Side-chain changes in a minibinder against a Larkinella helical bundle

The starting design is a 78-residue minibinder that lays its first and third helices against a four helix bundle protein from Larkinella.

Target sequence: MRVLKVTKYSPILHELRASWGVLQAGKYLLSESMQNRTPSEDLFAYQSAVAEIGRIERKLEILYDEIQAVELLHQAAILTGNYEDMSSRKRSGDNSPLN

Starting binder: MIEEKRRFFRALDAFIDDLPEVDAEAARRAFDAIGEEFAPVLLPRGSPEEVERFRREFRAFGEALIAAVEAKRELRRQ

Here is the predicted structure of the unmutated complex.
């Protein structure tokens, strides 16, 4: 069962993944500044900025992994019977044998 | 230039470290303040449309971070 492919309950992961692109854009702009126009005396500032972005990325990766774990727990809870959307939509032919 | 971008990422990194210590409303205001301070730094010649797009995307990023930390906090209570 590939429950993860059909989940509709993780807007947090969607937004966090979209926000990953913001950090990639920031890395690109910083690298472009260094390659095209930045004097060599700014090397320390560049290296410090890259290190800072790296720390942020690691924190986001950890957060993403933890939210993904929470999403899996929520999916398991939904499968065990707490399915409020189902009661409001009166769907037939899915879990009817058990209900 | 690079120093200003460095200061932005440092402020963002510090915000993320402090996020578990503040409530969501306070976090939202602190995050918006970062966006307001650094929008002219990041977009010095940005059109009104580009600045508004930045604010919207940055706010969405902050909301995602706040929601993620809140979810992690709930997980730890179990």
């Amino acid at each position: 069962m590939r429950v993860l492919k059909v989940t509709k309950y993780s807007p947090i992961l969607h937004e966090l993944r979209a926000s990953w692109g913001v950090l990639q854009a920031g890395k690109y702009l910083l690298s472009e500044s260094m390659q095209n126009r930045t004097p060599s005396e700014d090397l320390f500032a560049y290296q410090s900025a890259v290190a800072e972005i790296g720390r942020i990325e690691r924190k986001l990766e950890i957060l993403y992994d933890e939210i993904q774990a929470v999403e899996l727990l929520h999916q398991a809870a939904i499968l065990t019977g707490n399915y409020e959307d189902m009661s409001s939509r009166k769907r037939s032919g899915d879990n009817s044998p058990l209900n | 230039m690079i120093e200003e971008k460095r200061r932005f990422f440092r402020a963002l990194d510090a915000f993320i470290d402090d996020l578990p210590e503040v409530d969501a409303e306070a976090a939202r205001r602190a995050f918006d303040a970062i966006g307001e301070e650094f929008a002219p730094v990041l977009l010095p010649r940005g059109s009104p449309e580009e600045v508004e797009r930045f604010r919207r995307e940055f706010r969405a990023f902050g909301e995602a971070l706040i929601a993620a930390v809140e979810a992690k906090r709930e997980l730890r209570r179990q």

Helix 1 runs from the target's Met34 and Tyr46 past Ile56 to Lys59, while helix 3 covers target residues including Ser19, Leu63 and Val70. All structures and binding outcomes here are computational estimates, and none has been measured. Each candidate is compared with the parent sequence, the best design so far. Changes always refer to the binder.

The first candidate combines p.Leu12Tyr and p.Ala71Gln. Leu12, in helix 1, packs against target Ile56, while Ala71, in helix 3, grazes target Ile67. The predicted interaction is greatly weakened, and no reliable binding arrangement emerges. Both replacements are larger and more polar, so either might fit poorly against an isoleucine.

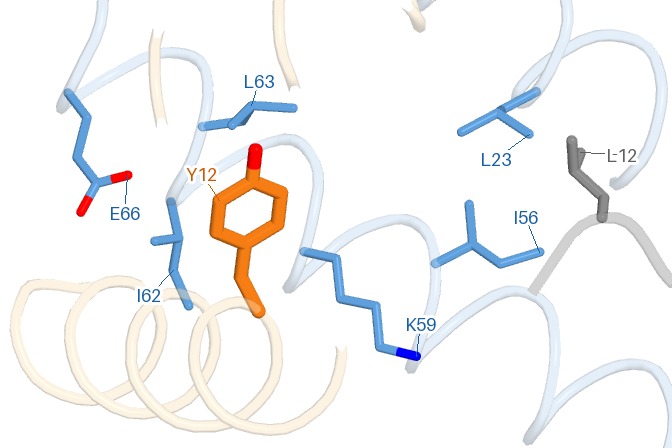
The p.Leu12Tyr variant is overlaid on the parent's pose near target Leu23, Ile56 and Lys59, with the old side chain gray, the new one orange and target residues blue. Here and below, any dashes link polar atoms that lie close in one sampled model; a bond that most other predictions lack is treated as absent in the text.

The change p.Lys72Arg replaces a helix 3 lysine that rests on target Glu66 and forms a salt bridge with it. The complex is predicted to be tighter, and this becomes the parent sequence. Arg72 packs against target Leu63 instead, and binder Leu75 gains contact with target Ile67. Better packing may outweigh the lost bridge.

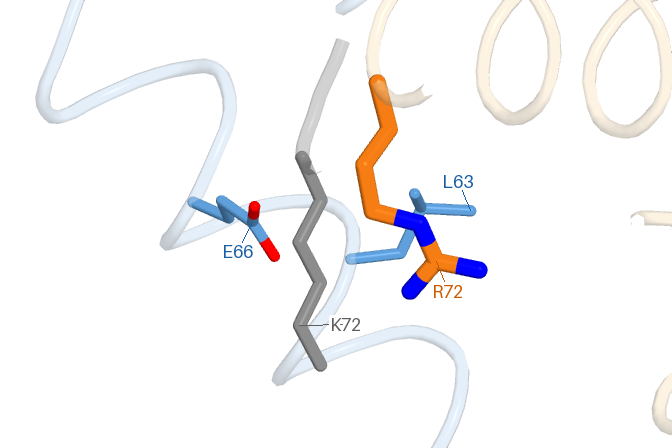
The p.Lys72Arg change is shown with target Leu63 and Glu66.

The binder is next altered by p.Leu12Phe, at the contact with target Ile56, and p.Leu43Gln, in a loop with no lasting target contact. Its modelled grip is greatly loosened, leaving no dependable placement. Phenylalanine is hydrophobic, so its bulk or shape may be the difficulty, although the loop change could also disturb the binder's fold.

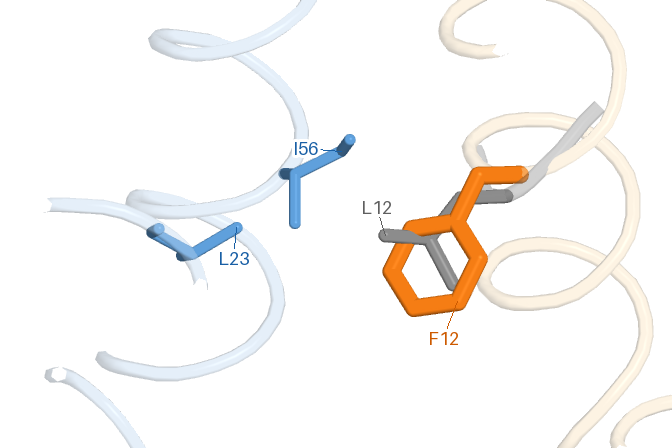
The p.Leu12Phe variant is overlaid on the parent's pose near target Leu23 and Ile56.

Another candidate carries p.Leu12Lys, p.Asp17Tyr, p.Phe61Met and p.Arg76Tyr. In the parent, Leu12 meets target Ile56, and Phe61 meets target Ser19, Val22 and Leu60. Asp17 and Arg76 form salt bridges with target Lys59 and Glu66, respectively. This binder is predicted to be far looser, and its position is uncertain. Charge on a hydrophobic patch and the removal of ion pairs are both plausible causes.

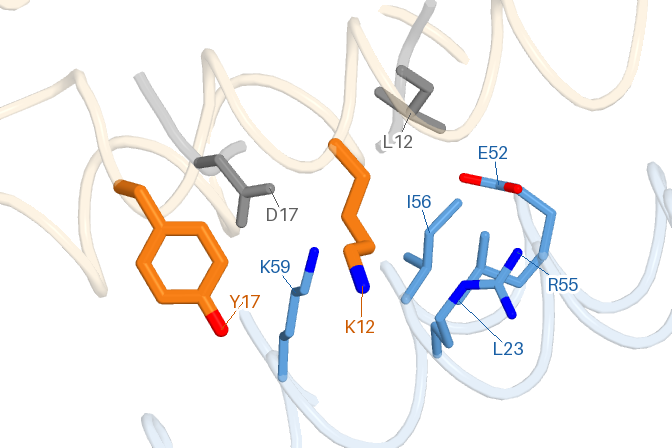
The p.Leu12Lys and p.Asp17Tyr changes are overlaid on the parent's pose near target Ile56 and Lys59.

For p.Arg72Phe, which replaces the arginine lying against target Leu63, the computed verdict is strongly unfavorable. No convincing complex forms in the model. With target Glu66 nearby, this site probably suits a flexible, positive side chain better than a rigid, neutral ring.

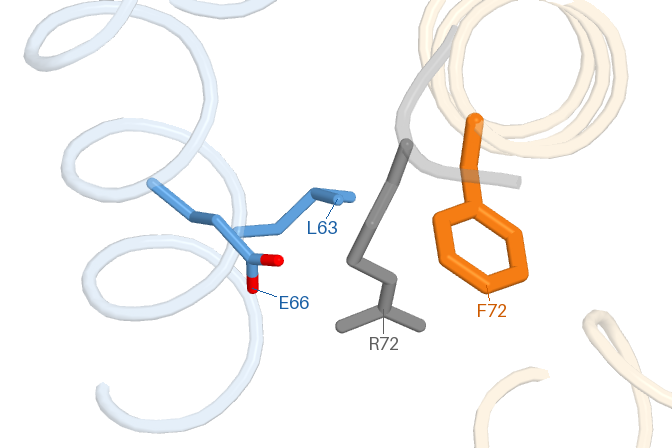
The p.Arg72Phe variant is overlaid on the parent's pose near target Leu63 and Glu66.

The changes p.Glu57Asp and p.Leu75Thr both fall in helix 3, where Glu57 brushes target Val22 and Leu75 packs against target Tyr9, Ile67 and Val70. The pair is predicted to strongly disfavor complex formation, and the binder finds no clear placement. A short, polar threonine may cover that hydrophobic patch poorly, though its effect is not isolated.

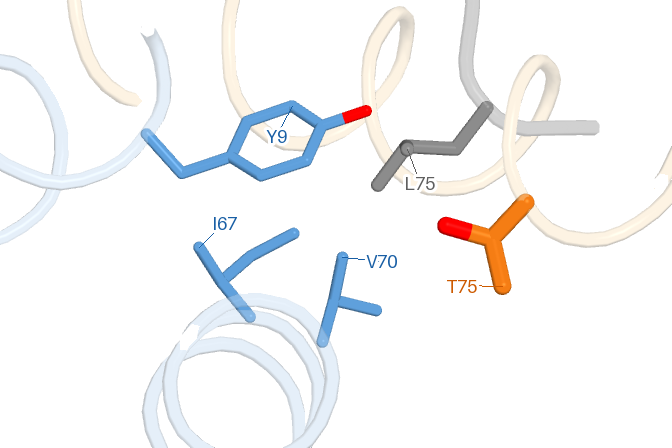
The p.Leu75Thr change is shown with target Tyr9, Ile67 and Val70.

In the p.Phe9Met variant, helix 1 gives up a ring that lies against target Gly26, Glu52 and Ile53. The predicted interaction is greatly weakened, with no trustworthy arrangement. Glycine's lack of a side chain leaves room on a helix surface, which a broad ring probably fills better than a slender methionine.

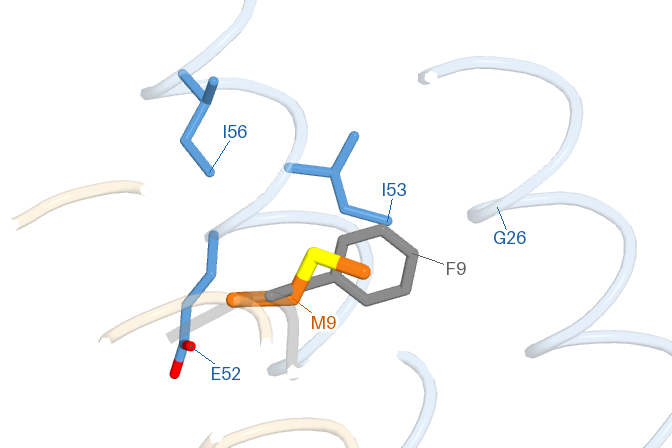
The p.Phe9Met change is shown with target Gly26, Glu52, Ile53 and Ile56.

The change p.Ala64Asn enlarges a helix 3 residue that sits against target Glu15. The complex is expected to be far looser, and its geometry is unresolved. The helices may approach too closely here for an amide, and asparagine also favors helix formation less than alanine does.

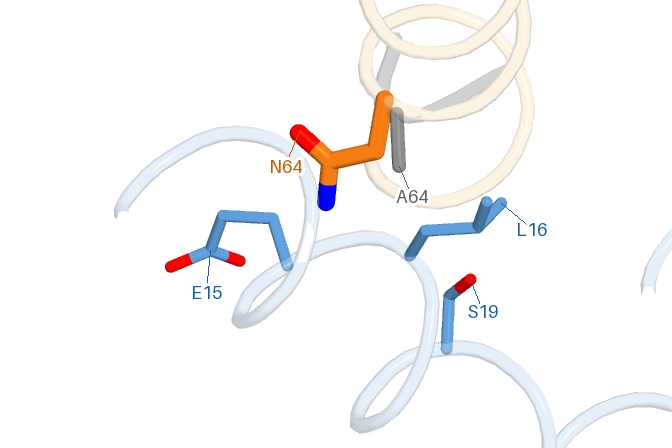
The p.Ala64Asn variant is overlaid on the parent's pose near target Glu15, Leu16 and Ser19.

The binder is then altered by p.Asp17Phe and p.Arg76Lys, at its salt bridges to target Lys59 and Glu66. Its predicted grip is loosened. Phe17 packs on target Lys59 but cannot pair with its charge, Lys76 holds no lasting contact, and binder Phe61 loses target Val22. The missing bridges probably contribute.

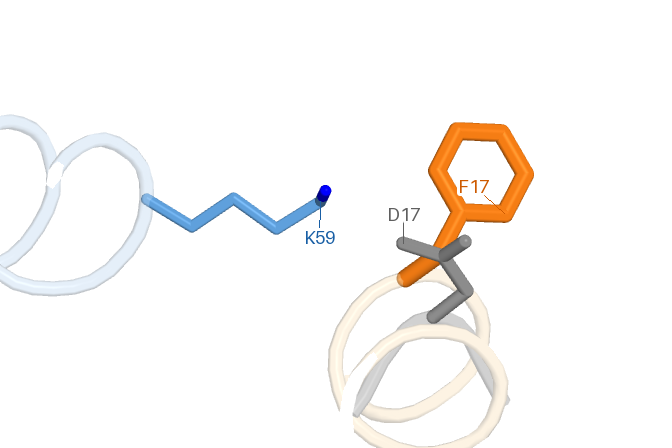
The p.Asp17Phe change is shown with target Lys59.

The next candidate joins p.Asp17Glu, at the bridge to target Lys59, with p.Glu57Arg, at the glancing contact with target Val22. Binding is predicted to be looser. Glu17 keeps the bridge, and Arg57 only skims target Gly21 and Val22. Binder Phe9 and Asp13 lose their packing on target Glu52, while binder Arg6 gains a bridge to it and binder Leu42 meets target Leu29. These mixed shifts offer no clear explanation.

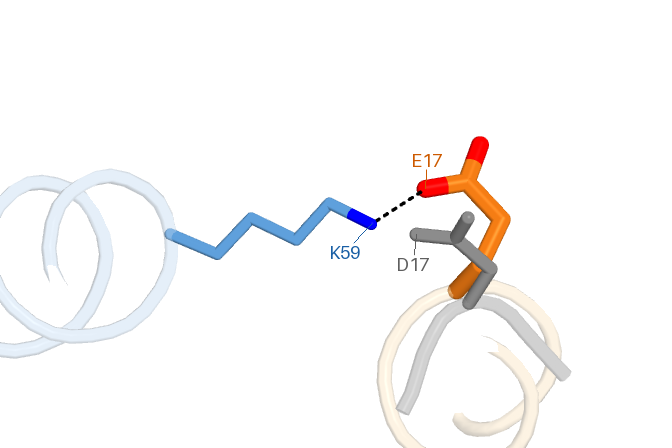
The p.Asp17Glu change is shown with target Lys59.

The changes p.Ile2His, p.Leu42Lys, p.Ala71Leu and p.Glu74Trp come together. Ile2 nestles among target Ser33, Met34, Asp42, Ala45 and Tyr46, while Leu42, in helix 2, grazes target Leu29. Ala71 meets target Tyr9, and Glu74 pairs with target Lys8. The computed verdict is strongly unfavorable, with no reliable docking. Altered packing at either end of the interface, or the removed ion pair, could be responsible.

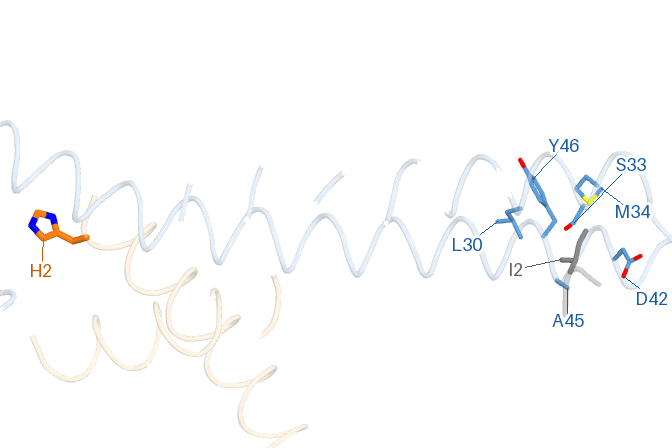
The p.Ile2His change is overlaid on the parent's pose near target Met34, Ala45 and Tyr46.

Another candidate combines p.Ile2Ser, p.Leu12Ala, p.Asp17Ala and p.Glu74Arg. The first two shorten side chains that pack around target Met34 and Ile56, and the others replace the partners of target Lys59 and Lys8. The set is predicted to strongly disfavor complex formation, and no credible arrangement remains. Lost packing and an arginine near a lysine may both matter.

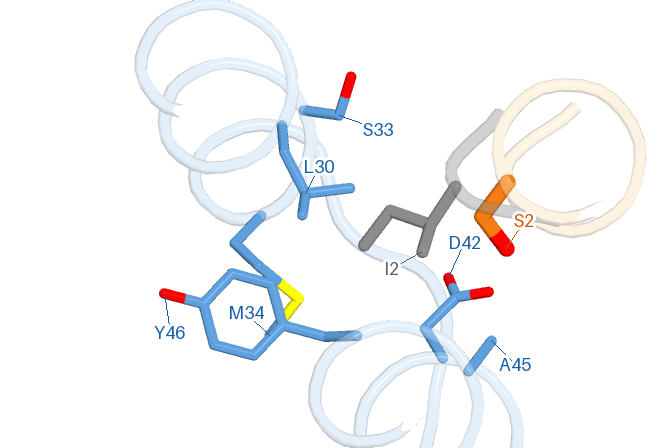
The p.Ile2Ser change is overlaid on the parent's pose near target Ser33, Met34 and Tyr46.

In the variant with p.Ala67Arg and p.Leu75Ile, the original alanine just reaches target Ile12, and the leucine covers target Tyr9, Ile67 and Val70. The predicted interaction is strengthened, and both changes enter the parent sequence. Arg67 forms a salt bridge with target Glu15, while Ile75 retains the leucine's contacts. The bridge is a plausible source of the gain, but neither change is tested alone.

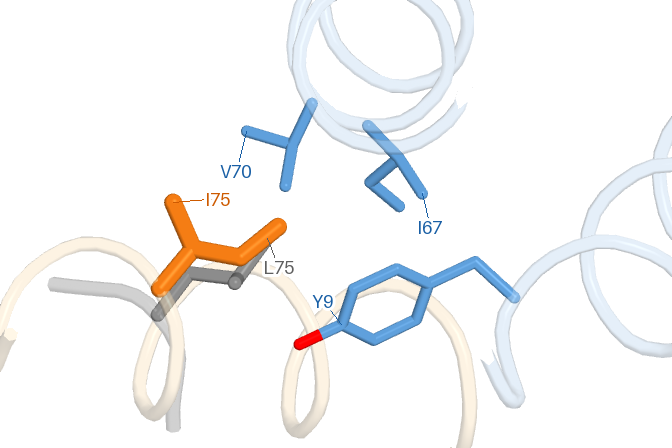
The p.Leu75Ile change is shown with target Tyr9, Ile67 and Val70.

The pair p.Ile2Gln and p.Arg10Leu alters helix 1, where Ile2 contacts target Met34, Asp42, Ala45 and Tyr46, and Arg10 lies on target Glu52. The complex is predicted to be about as tight as before, so the parent stays. Gln2 loses target Tyr46 but hydrogen-bonds to target Ser33 and the backbone of target Leu30. Leu10 still packs on target Glu52, while binder Arg6 loses target Ala49. The hydrogen bonds may offset the lost packing.

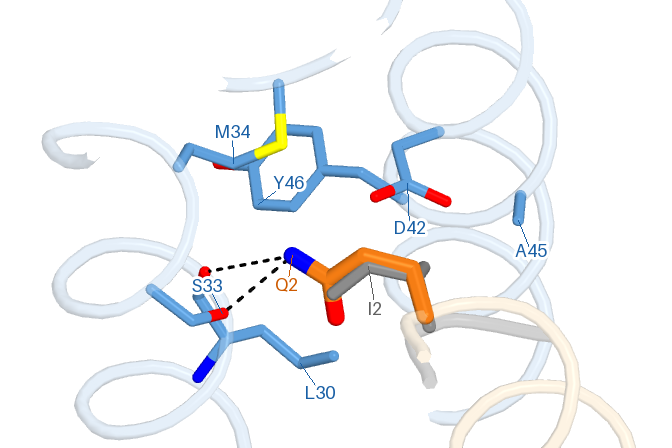
The p.Ile2Gln change is shown with target Leu30, Ser33, Met34 and Tyr46.

The binder is next altered by p.Ala68Met and p.Arg72His. Both original residues touch target Leu63, and in this parent Arg72 also reaches target Glu66. The modelled grip is greatly loosened, with no settled placement. Methionine may crowd a close contact, while histidine lacks arginine's reach and dependable charge.

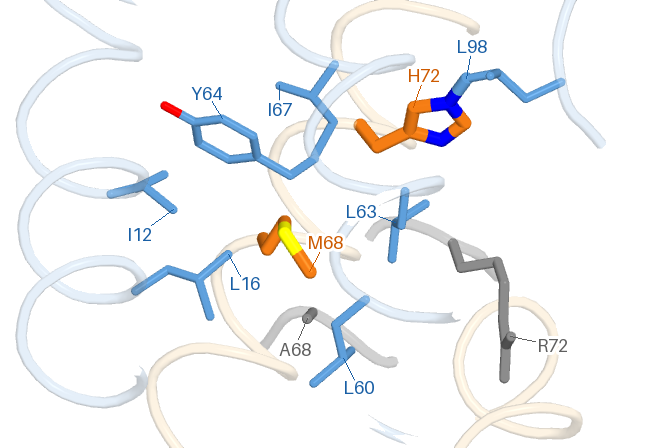
The p.Ala68Met and p.Arg72His changes are shown with target residues including Leu60, Leu63 and Ile67.

The change p.Leu65Arg replaces a helix 3 leucine packed against target Leu60. The binder is predicted to be far looser, and the model cannot place it with confidence. Burying a charge against this hydrophobic surface is probably costly.

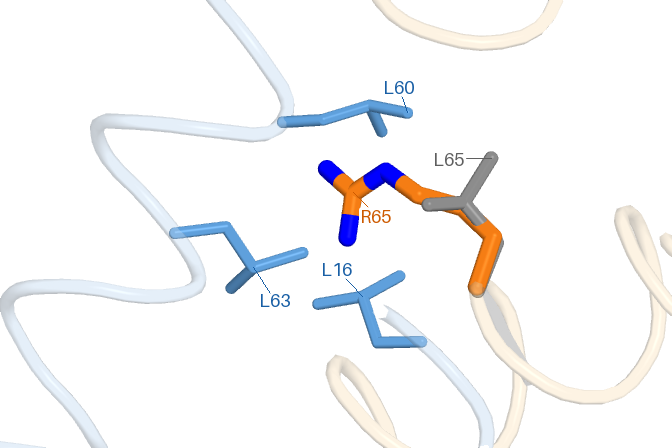
The p.Leu65Arg variant is overlaid on the parent's pose near target Leu16, Leu60 and Leu63.

For p.Asp13Met, the original aspartate bridges target Arg55 and Lys59 and touches target Ile56, while lying near the like charge of target Glu52. The computed verdict is unfavorable. Met13 packs on target Arg55, Ile56 and Lys59, and binder Arg10 gains a bridge to target Glu52. The aspartate's ion pairs seem worth more than these gains and the relief from repulsion.

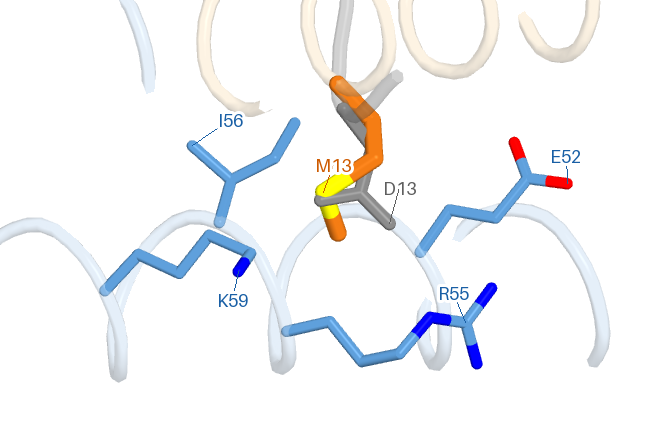
The p.Asp13Met change is shown with target Glu52, Arg55, Ile56 and Lys59.

The change p.Ile16Trp enlarges a helix 1 residue resting on target Ile56. It is predicted to disfavor complex formation. Trp16 extends to target Lys59 and Leu60, and other helix 1 residues gain contacts, but binder Leu65 loses target Leu60. The contacts alone do not explain the result, though the large ring may strain the fit.

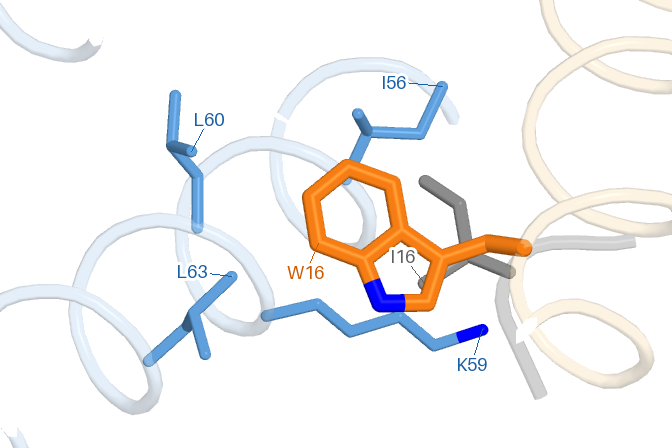
The p.Ile16Trp change is shown with target Ile56, Lys59, Leu60 and Leu63.

Another variant carries p.Glu3Leu, p.Lys5Phe, p.Ile16Leu and p.Val22Leu. Glu3 grazes target Ala45, Lys5 lies on target Leu30, Ile16 meets target Ile56, and Val22 sits in a loop without lasting target contact. The predicted interaction is strengthened, and all four changes are kept. Phe5 covers target Leu29, Leu30 and Ser33, and Leu16 spans target Ile56, Lys59 and Leu60, while Leu3 and Leu22 add no contacts. Binder Phe9 gains target Leu23 and Ile56, and binder Val69 gains target Leu63, although binder Arg6 and Leu65 lose some packing. Broader hydrophobic coverage probably helps, but no single change can be credited. Leu16 reaches the same residues as Trp16 did, which suggests that fit matters more than reach.

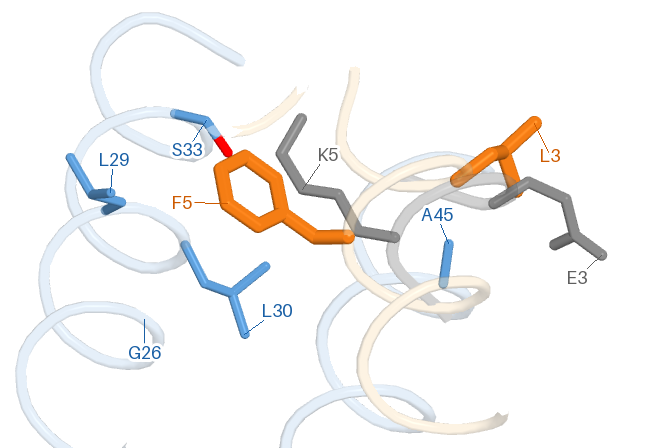
The p.Lys5Phe and p.Glu3Leu changes are shown with target Leu29, Leu30, Ser33 and Ala45.

This candidate is the best overall, with a confidently modelled interface and predicted binding far stronger than that of the start. It carries p.Glu3Leu, p.Lys5Phe, p.Ile16Leu, p.Val22Leu, p.Ala67Arg, p.Lys72Arg and p.Leu75Ile.

Final binder: MILEFRRFFRALDAFLDDLPELDAEAARRAFDAIGEEFAPVLLPRGSPEEVERFRREFRAFGEALIRAVEARREIRRQ

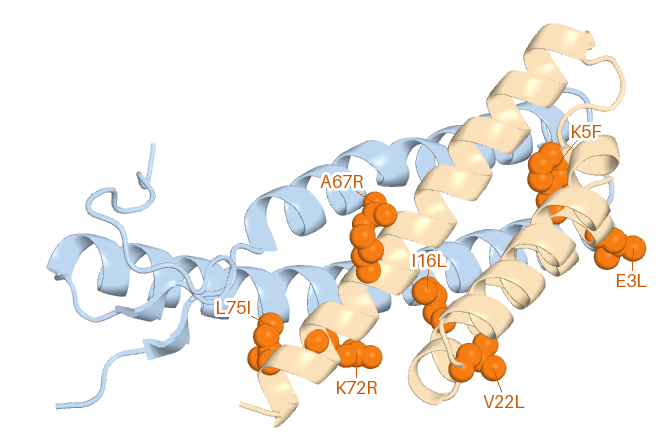
The final complex is shown with the target pale blue, the binder pale orange and the side chains that differ from the start as orange spheres.

For this target, the predictions favor well-fitted hydrophobic side chains along both contacting helices. In binder helix 1, these are phenylalanine at 9 over target Gly26, phenylalanine at 5 over target Leu29 and Leu30, and leucines at 12 and 16 against target Ile56. Position 2 accepts isoleucine or, in the combination tried, glutamine. In helix 3, the favored design has phenylalanine at 61, leucine at 65, small alanines at 64 and 68, and isoleucine at 75 against target Tyr9, Ile67 and Val70.

The predictions also favor complementary charges: aspartates at binder 13 and 17 facing target Arg55 and Lys59, arginine at 67 facing target Glu15, and arginines at 72 and 76 near target Leu63 and Glu66. They argue against methionine at 9 or 13, tryptophan at 16, asparagine at 64, arginine at 65 and phenylalanine at 72. Replacing Leu12 also looks risky, although every such candidate carries other changes.